The target is a pyrimidine/purine nucleoside phosphorylase from Betaproteobacteria. Its site for this 72-residue minibinder spans several strands and neighboring loops, where phenylalanines sit among charged and polar side chains.

Target sequence: MQFNQVTVDKKANIFFDGKCISHTVTLPDQTRKSVGVILPSTLRFDLTTKEVMEVVDGTAFVSVNGGQEQAYLAGQSWEVGAGGYFVIRAEAPIHYVCHFD

Starting binder: GALSRAERRRARVRRLAEVLLANGAEDYSAAEIADLVRNNPGRHGIPEDEKDELAERVAAEFLRQRRERRAQ

Computed backbone of the complex, before any changes:
Amino acid sequence: MQFNQVTVDKKANIFFDGKCISHTVTLPDQTRKSVGVILPSTLRFDLTTKEVMEVVDGTAFVSVNGGQEQAYLAGQSWEVGAGGYFVIRAEAPIHYVCHFD
Amino acid sequence: GALSRAERRRARVRRLAEVLLANGAEDYSAAEIADLVRNNPGRHGIPEDEKDELAERVAAEFLRQRRERRAQ
């Protein structure tokens, strides 16, 4: 799957000493997404607003708000409500899209 | 009242700075933090018409919190 005719921010977002790197893209309808990679690690993300994380490739082992860890494969997603968090464990690179808005 | 609104605004700034530090943006400069907030204000729960002011306040608070964490 791919986004077409988008504006890509040239400067990457770099988190956790390079374990998570993404670029913000703006779609023709003006919505924004992050397209990125998480390298092997276990990372916690705290959120201010609702976000949906979609796996493009790889396997994400994710616990949402302290819940049971679940595996997510390409095409699957998890939602985190405003003020929540998730912990993601990567054993190999995870390619993802973050839907925020 | 007004004090309550001011307290809520300060709490929002403090919390967003805390979230950005926790999410591993620790090595970002103040300018980079301000840009993150300014470029996607809705993602951070910030009204579009307040984005420039609040981006600067969040960046300042981010630096303050980072200094405190590093001094410990």

All structures and binding outcomes here are computational estimates, and none has been measured. Replacements are always in the binder, and each design is compared with the incumbent, the best so far. Its replacements carry forward only if it becomes the incumbent.

## Design 1: positions 22 and 40

Binder A22, in helix 1, grazes target F16, R44 and D46, while loop residue N40 hydrogen-bonds to target R32 and rests against F100. What do A22->G and N40->F do?

Result: The pair is predicted to be deleterious, with no reliable pose. Phenylalanine cannot make that side-chain hydrogen bond, and glycine may loosen the helix.

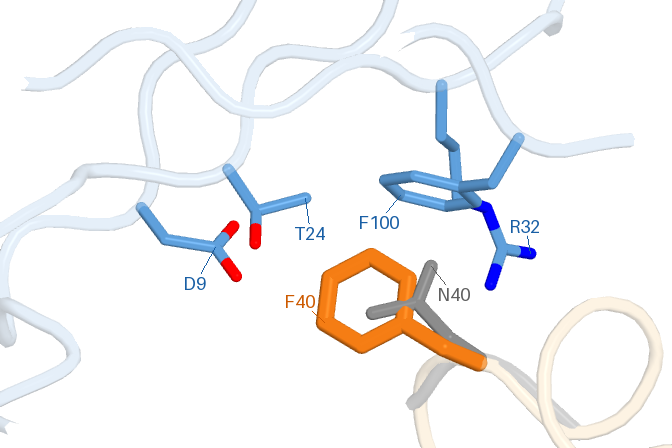
N40->F laid onto the earlier pose, with the old side chain gray, the new one orange and target D9, T24, R32 and F100 blue. Dashes in these pictures mark polar contacts in a single prediction; the description keeps to bonds found in a majority of the models.

## Design 2: positions 16 and 41

L16 in the binder's first helix brushes target T48, and its loop residue P41 has no steady partner. How do L16->H and P41->N fare?

Result: The design is inferior by the score, and its placement is uncertain. The sparse original contacts do not explain why.

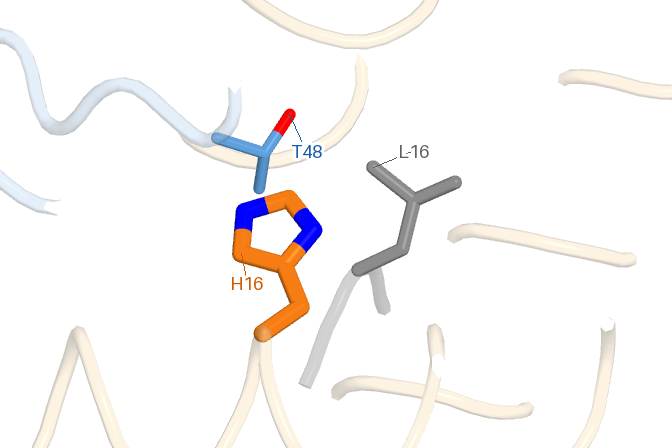
L16->H beside target T48.

## Design 3: positions 32 and 43

Binder E32, in helix 2, forms a salt bridge with target K11. Loop residue R43 forms another with target E51 and also contacts S34, T49 and F100. What about E32->D with R43->I?

Result: The predicted effect is deleterious, and no dependable pose emerges. Isoleucine cannot form a salt bridge, and the shorter aspartate may struggle to keep one.

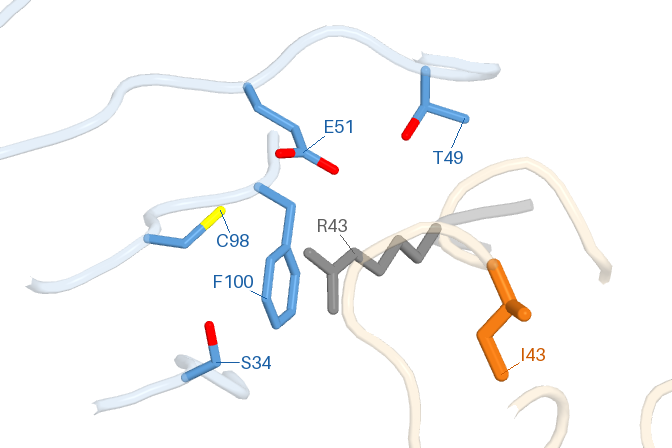
R43->I near target T49, E51 and F100.

## Design 4: positions 23 and 40

Binder loop residue N23 lies against target F45 and hydrogen-bonds to the D46 backbone. What happens with N23->Y, plus N40->E beside target R32?

Result: This variant is inferior by the score and cannot be placed confidently. Tyrosine may be too bulky, though either replacement could be responsible.

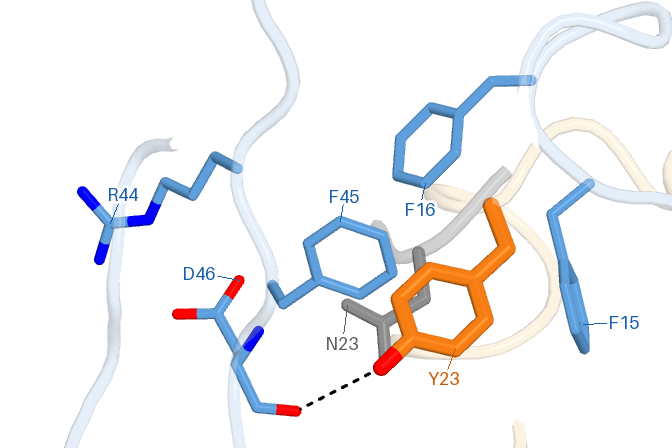
N23->Y near target F45 and D46.

## Design 5: positions 22 and 23

Binder A22 and N23 both lie by target D46. What comes of A22->N with N23->R?

Result: The pair is predicted to be beneficial and becomes the incumbent. R23 keeps the bond to the target's D46 backbone, lies against its F15 and F16, and takes over binder G24's backbone bond to F16. The aromatic contact may help.

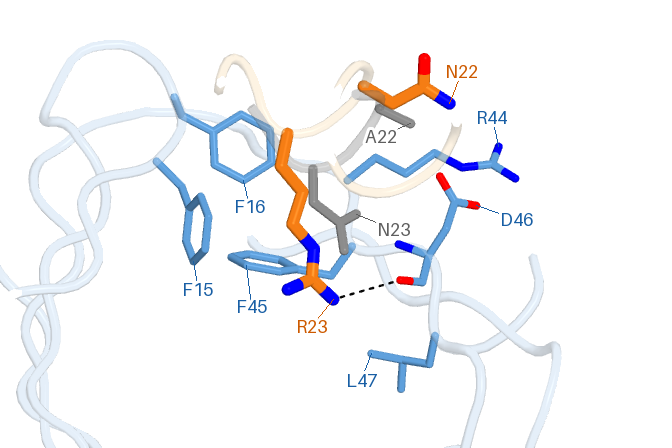
N23->R and A22->N near target F15, F16 and D46.

## Design 6: positions 19 and 32

Binder V19, in helix 1, sits against target D46, and E32 pairs with target K11. How does the incumbent respond to V19->L and E32->H?

Result: The design is far inferior by the score, with no trustworthy pose. Losing the negative charge and crowding target D46 are both plausible causes.

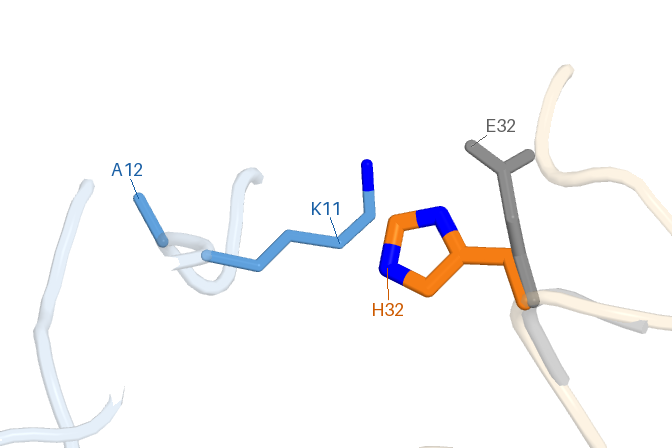
E32->H laid onto the earlier pose, beside target K11 and A12.

## Design 7: positions 23 and 39

Binder R23 contacts target F15 and F16, while N39, in helix 2, bonds through its backbone to target R32. What follows from R23->N and N39->K?

Result: Superior by the score, this becomes the incumbent. The original contacts of binder N23 and G24 return, and N22 gains a hydrogen bond to target D46. K39 forms a salt bridge with target D9 and a hydrogen bond with N13, so either region may contribute.

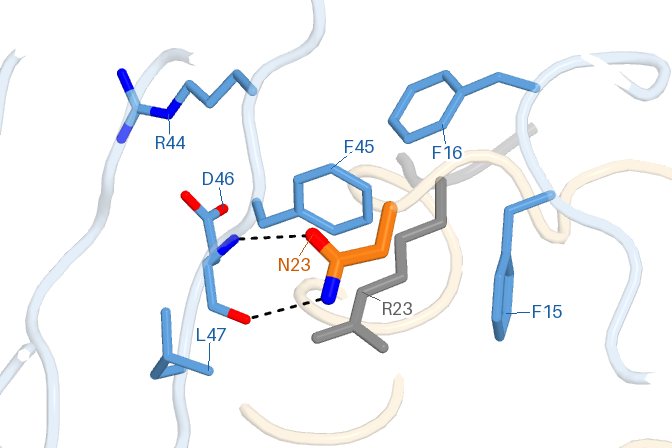
R23->N near target F16, F45 and D46.

## Design 8: positions 23 and 43

Binder N23 touches target F45 and D46, and R43 pairs with target E51. What is the effect of N23->G and R43->K?

Result: It is predicted to be strongly deleterious, leaving the pose unresolved. Glycine has no side chain to offer, and lysine may not reproduce arginine's hydrogen-bonding geometry.

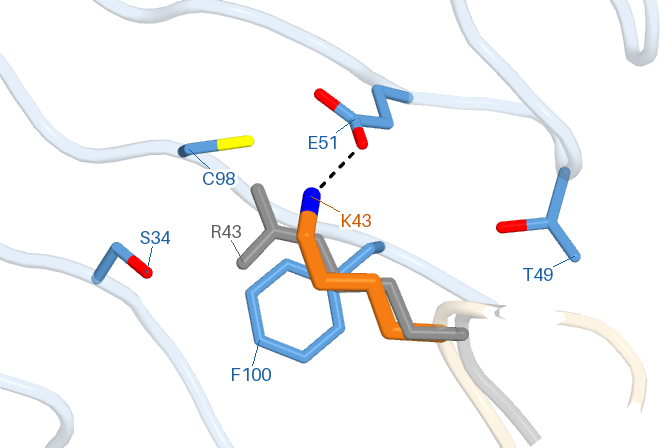
R43->K near target E51 and F100.

## Design 9: positions 16 and 27

Binder L16 only skims target T48, and loop residue D27 makes no lasting contact. Do L16->V and D27->N matter?

Result: The design is superior by the score and takes over as incumbent. Neither position gains a contact, and binder R43 loses its bond to target S34, so the contacts leave the gain unexplained.

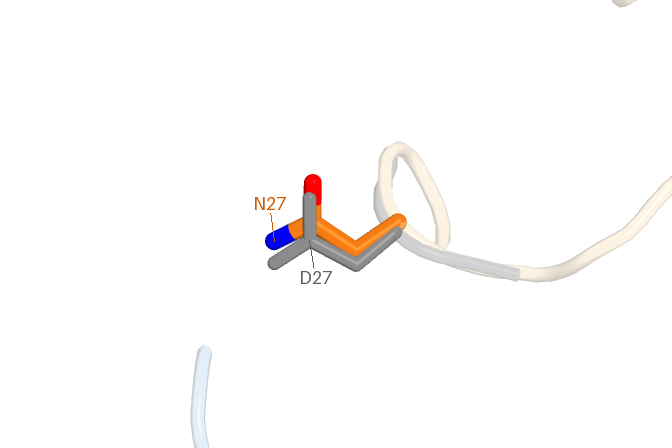
D27->N, with no target residue close enough to draw.

## Design 10: positions 23 and 44

Binder N23 bonds to the target's D46 backbone, while loop residue H44 grazes target T48 and T49. What do N23->M and H44->Y bring?

Result: Together they are predicted to be deleterious. M23 nestles among target F15, F16 and F45 but lacks the D46 bond. Binder G24, A25 and Y28 also lose contacts, suggesting a shifted loop.

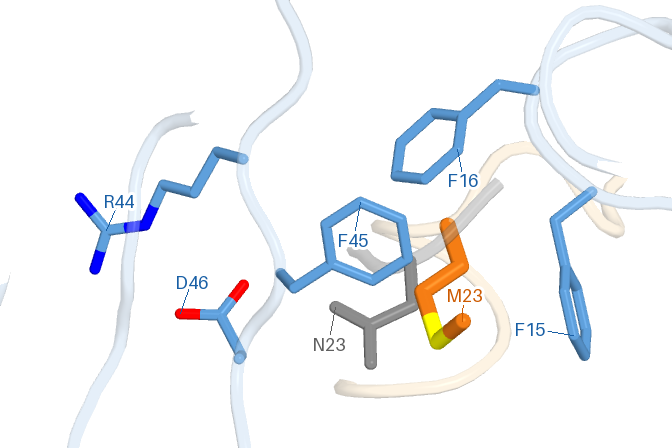
N23->M near target F15, F16 and F45.

## Design 11: positions 39 and 43

Binder K39 and R43 form salt bridges with target D9 and E51, respectively. How do K39->N and R43->A compare?

Result: By the score, the variant is far inferior. Both bridges vanish, and binder N40 loses target R32 and F100. New packing elsewhere apparently cannot compensate.

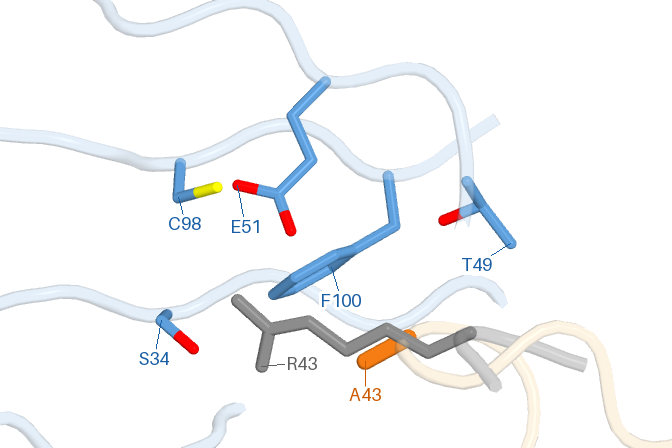
R43->A near target E51 and F100.

## Design 12: positions 23 and 24

Binder N23 rests on target F45, and G24 shares a backbone hydrogen bond with target F16. What about N23->Y with G24->W?

Result: The prediction is strongly deleterious, with no credible placement. Two large rings may not fit, and the loop may need glycine's backbone freedom.

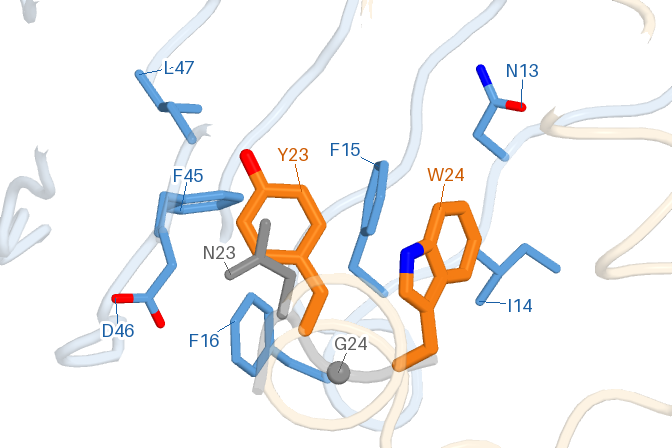
N23->Y and G24->W near target F15, F16 and F45.

## Design 13: positions 11 and 39

Binder A11, in helix 1, has no steady contact, whereas K39 pairs with target D9. Where do A11->E and K39->R lead?

Result: The design is inferior by the score. R39 hydrogen-bonds to target N13 but misses D9, and binder E32 loses its bridge to target K11. Those lost charge pairs may outweigh a new one between binder D35 and target K11.

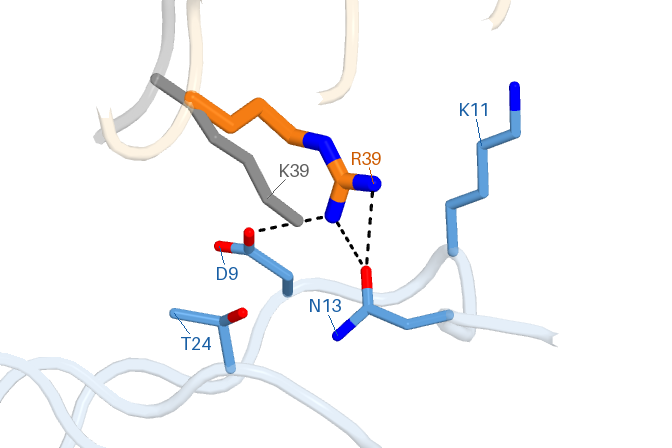
K39->R near target D9, K11 and N13.

## Design 14: positions 16 and 23

Binder V16 brushes target T48, and N23 contacts target F45 and D46. How do V16->S and N23->L perform?

Result: They are predicted to be strongly deleterious. S16 has no steady contact, and L23, like methionine, gains aromatic neighbors but loses the bond to target D46. Hydrophobic contact seems a poor substitute.

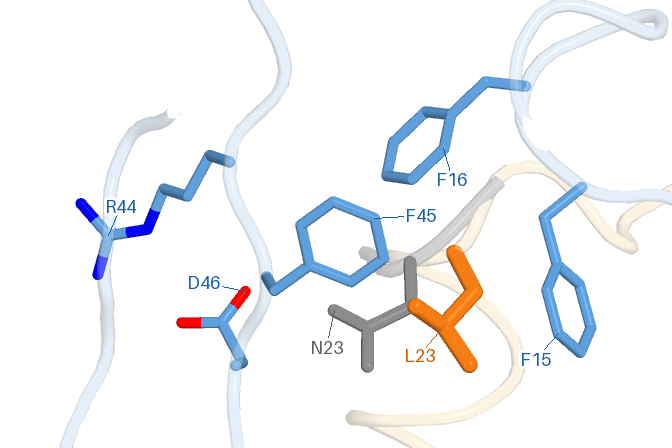
N23->L near target F15, F16, F45 and D46.

## Design 15: positions 40 and 44

Binder N40 contacts target R32 and F100, and H44 skims target T48 and T49. What happens with N40->I and H44->K?

Result: This design is far inferior by the score, and its pose is uncertain. Branched, nonpolar isoleucine may suit target R32 poorly, though its effect is not isolated.

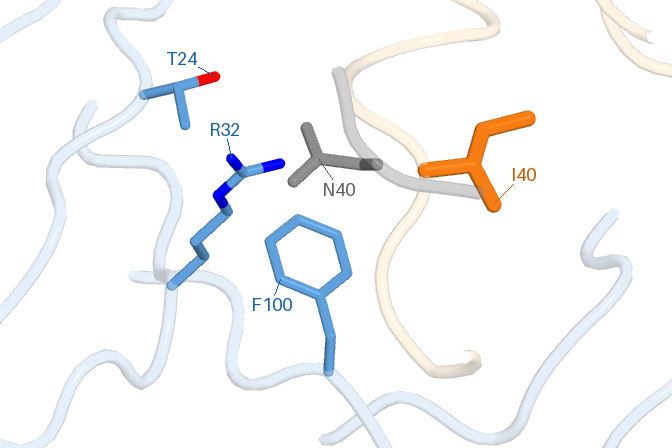
N40->I near target T24, R32 and F100.

## Design 16: positions 23 and 39

Binder N23 bonds to target D46, and K39 to target D9. What do N23->G and K39->D do?

Result: A strongly deleterious effect is predicted. G23 makes only glancing contacts, and D39 puts a negative charge near target D9, probably repelling it.

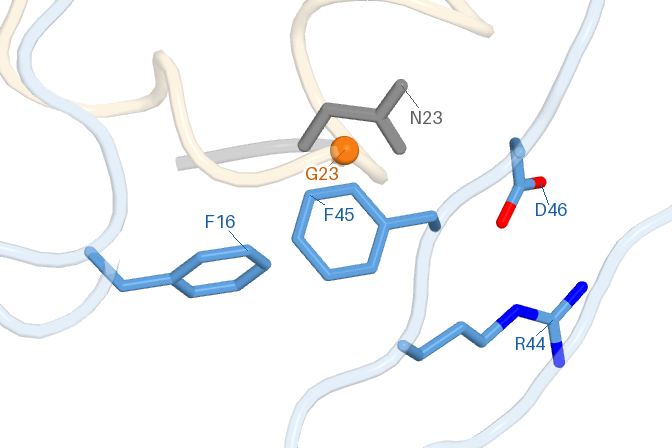
N23->G near target F45 and D46.

## Design 17: positions 23 and 43

Binder N23 meets target F45 and D46, while R43 meets target T49, E51 and F100. What comes of N23->R with R43->N?

Result: The variant is far inferior by the score. N43 keeps target T49 and F100 but appears too short to reach E51. Near R23, binder G24, A25 and Y28 lose contacts.

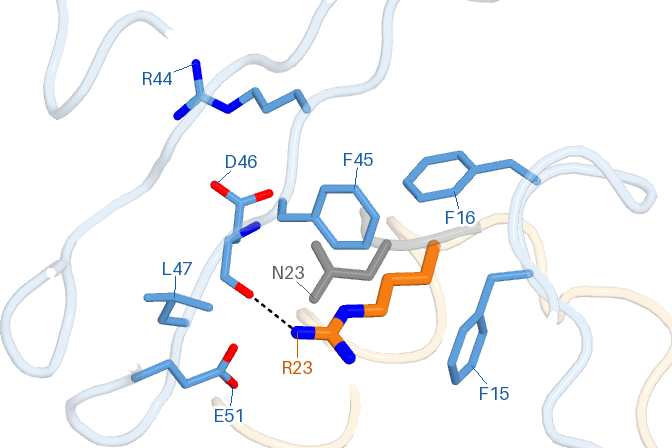
N23->R near target F15, F16 and D46.

## Design 18: positions 15 and 23

Binder R15, in helix 1, lightly touches target D46, L47 and G83. What if R15->Y accompanies N23->R, beside target F45?

Result: The combination is predicted to be deleterious. Y15 bonds to the target's L47 backbone and rests on T48, but binder N22, G24 and A25 lose contacts. Although R23 was once part of a gain, asparagine seems to support this loop better.

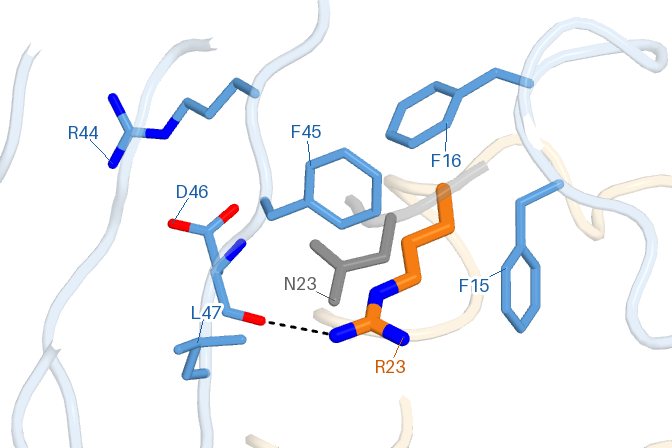
N23->R near target F16, F45 and D46.

## Design 19: positions 28 and 43

Binder loop residue Y28 lies against target I14 and bonds to its backbone, while R43 pairs with target E51. How do Y28->W and R43->Q fare?

Result: The pair is predicted to be beneficial and becomes the incumbent. W28 keeps the bond and spreads across target N13, I14 and F15. Q43 hydrogen-bonds to target E51 and retains T49 and F100. The broader packing may offset lost salt bridges at binder positions 39 and 43, but neither replacement is tested alone.

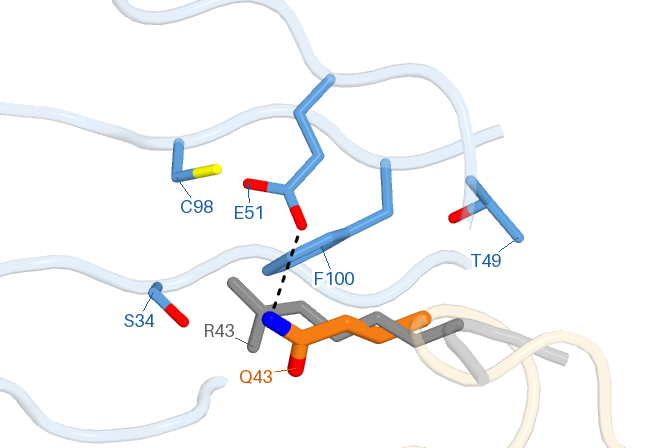
R43->Q near target T49, E51 and F100.

## What this target wants

Design 19 is the overall best, far superior to the start by the score and with a confidently predicted interface. It carries L16->V, A22->N, D27->N, Y28->W, N39->K and R43->Q.

Final binder: GALSRAERRRARVRRVAEVLLNNGAENWSAAEIADLVRKNPGQHGIPEDEKDELAERVAAEFLRQRRERRAQ

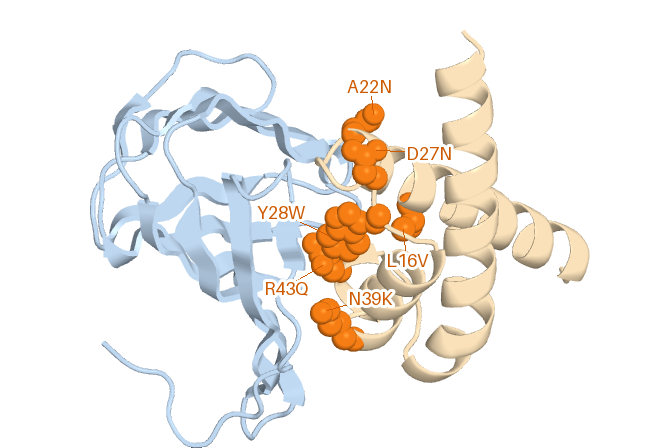
The final complex, with the target pale blue, the binder pale orange and side chains that differ from the start as orange spheres.

Because replacements come in pairs, single-position preferences are inferences. Around target F15, F16, F45 and D46, the predictions favor compact binder residues: V19 and A25 for packing, N22 and N23 for hydrogen bonds, and G24 for backbone pairing. Binder position 28 suits a large aromatic that can also bond to the target's I14 backbone.

Among the charged residues, they favor binder E32 opposite target K11, K39 near target D9, and a small, neutral, polar N40 beside target R32. Position 43 appears to need reach and suitable hydrogen-bonding geometry toward target E51 more than charge, as glutamine and arginine both serve.

The predictions argue against hydrophobic residues or glycine at binder position 23, bulk at 24, an acid at 39, nonpolar or acidic residues at 40, and short or nonpolar side chains at 43.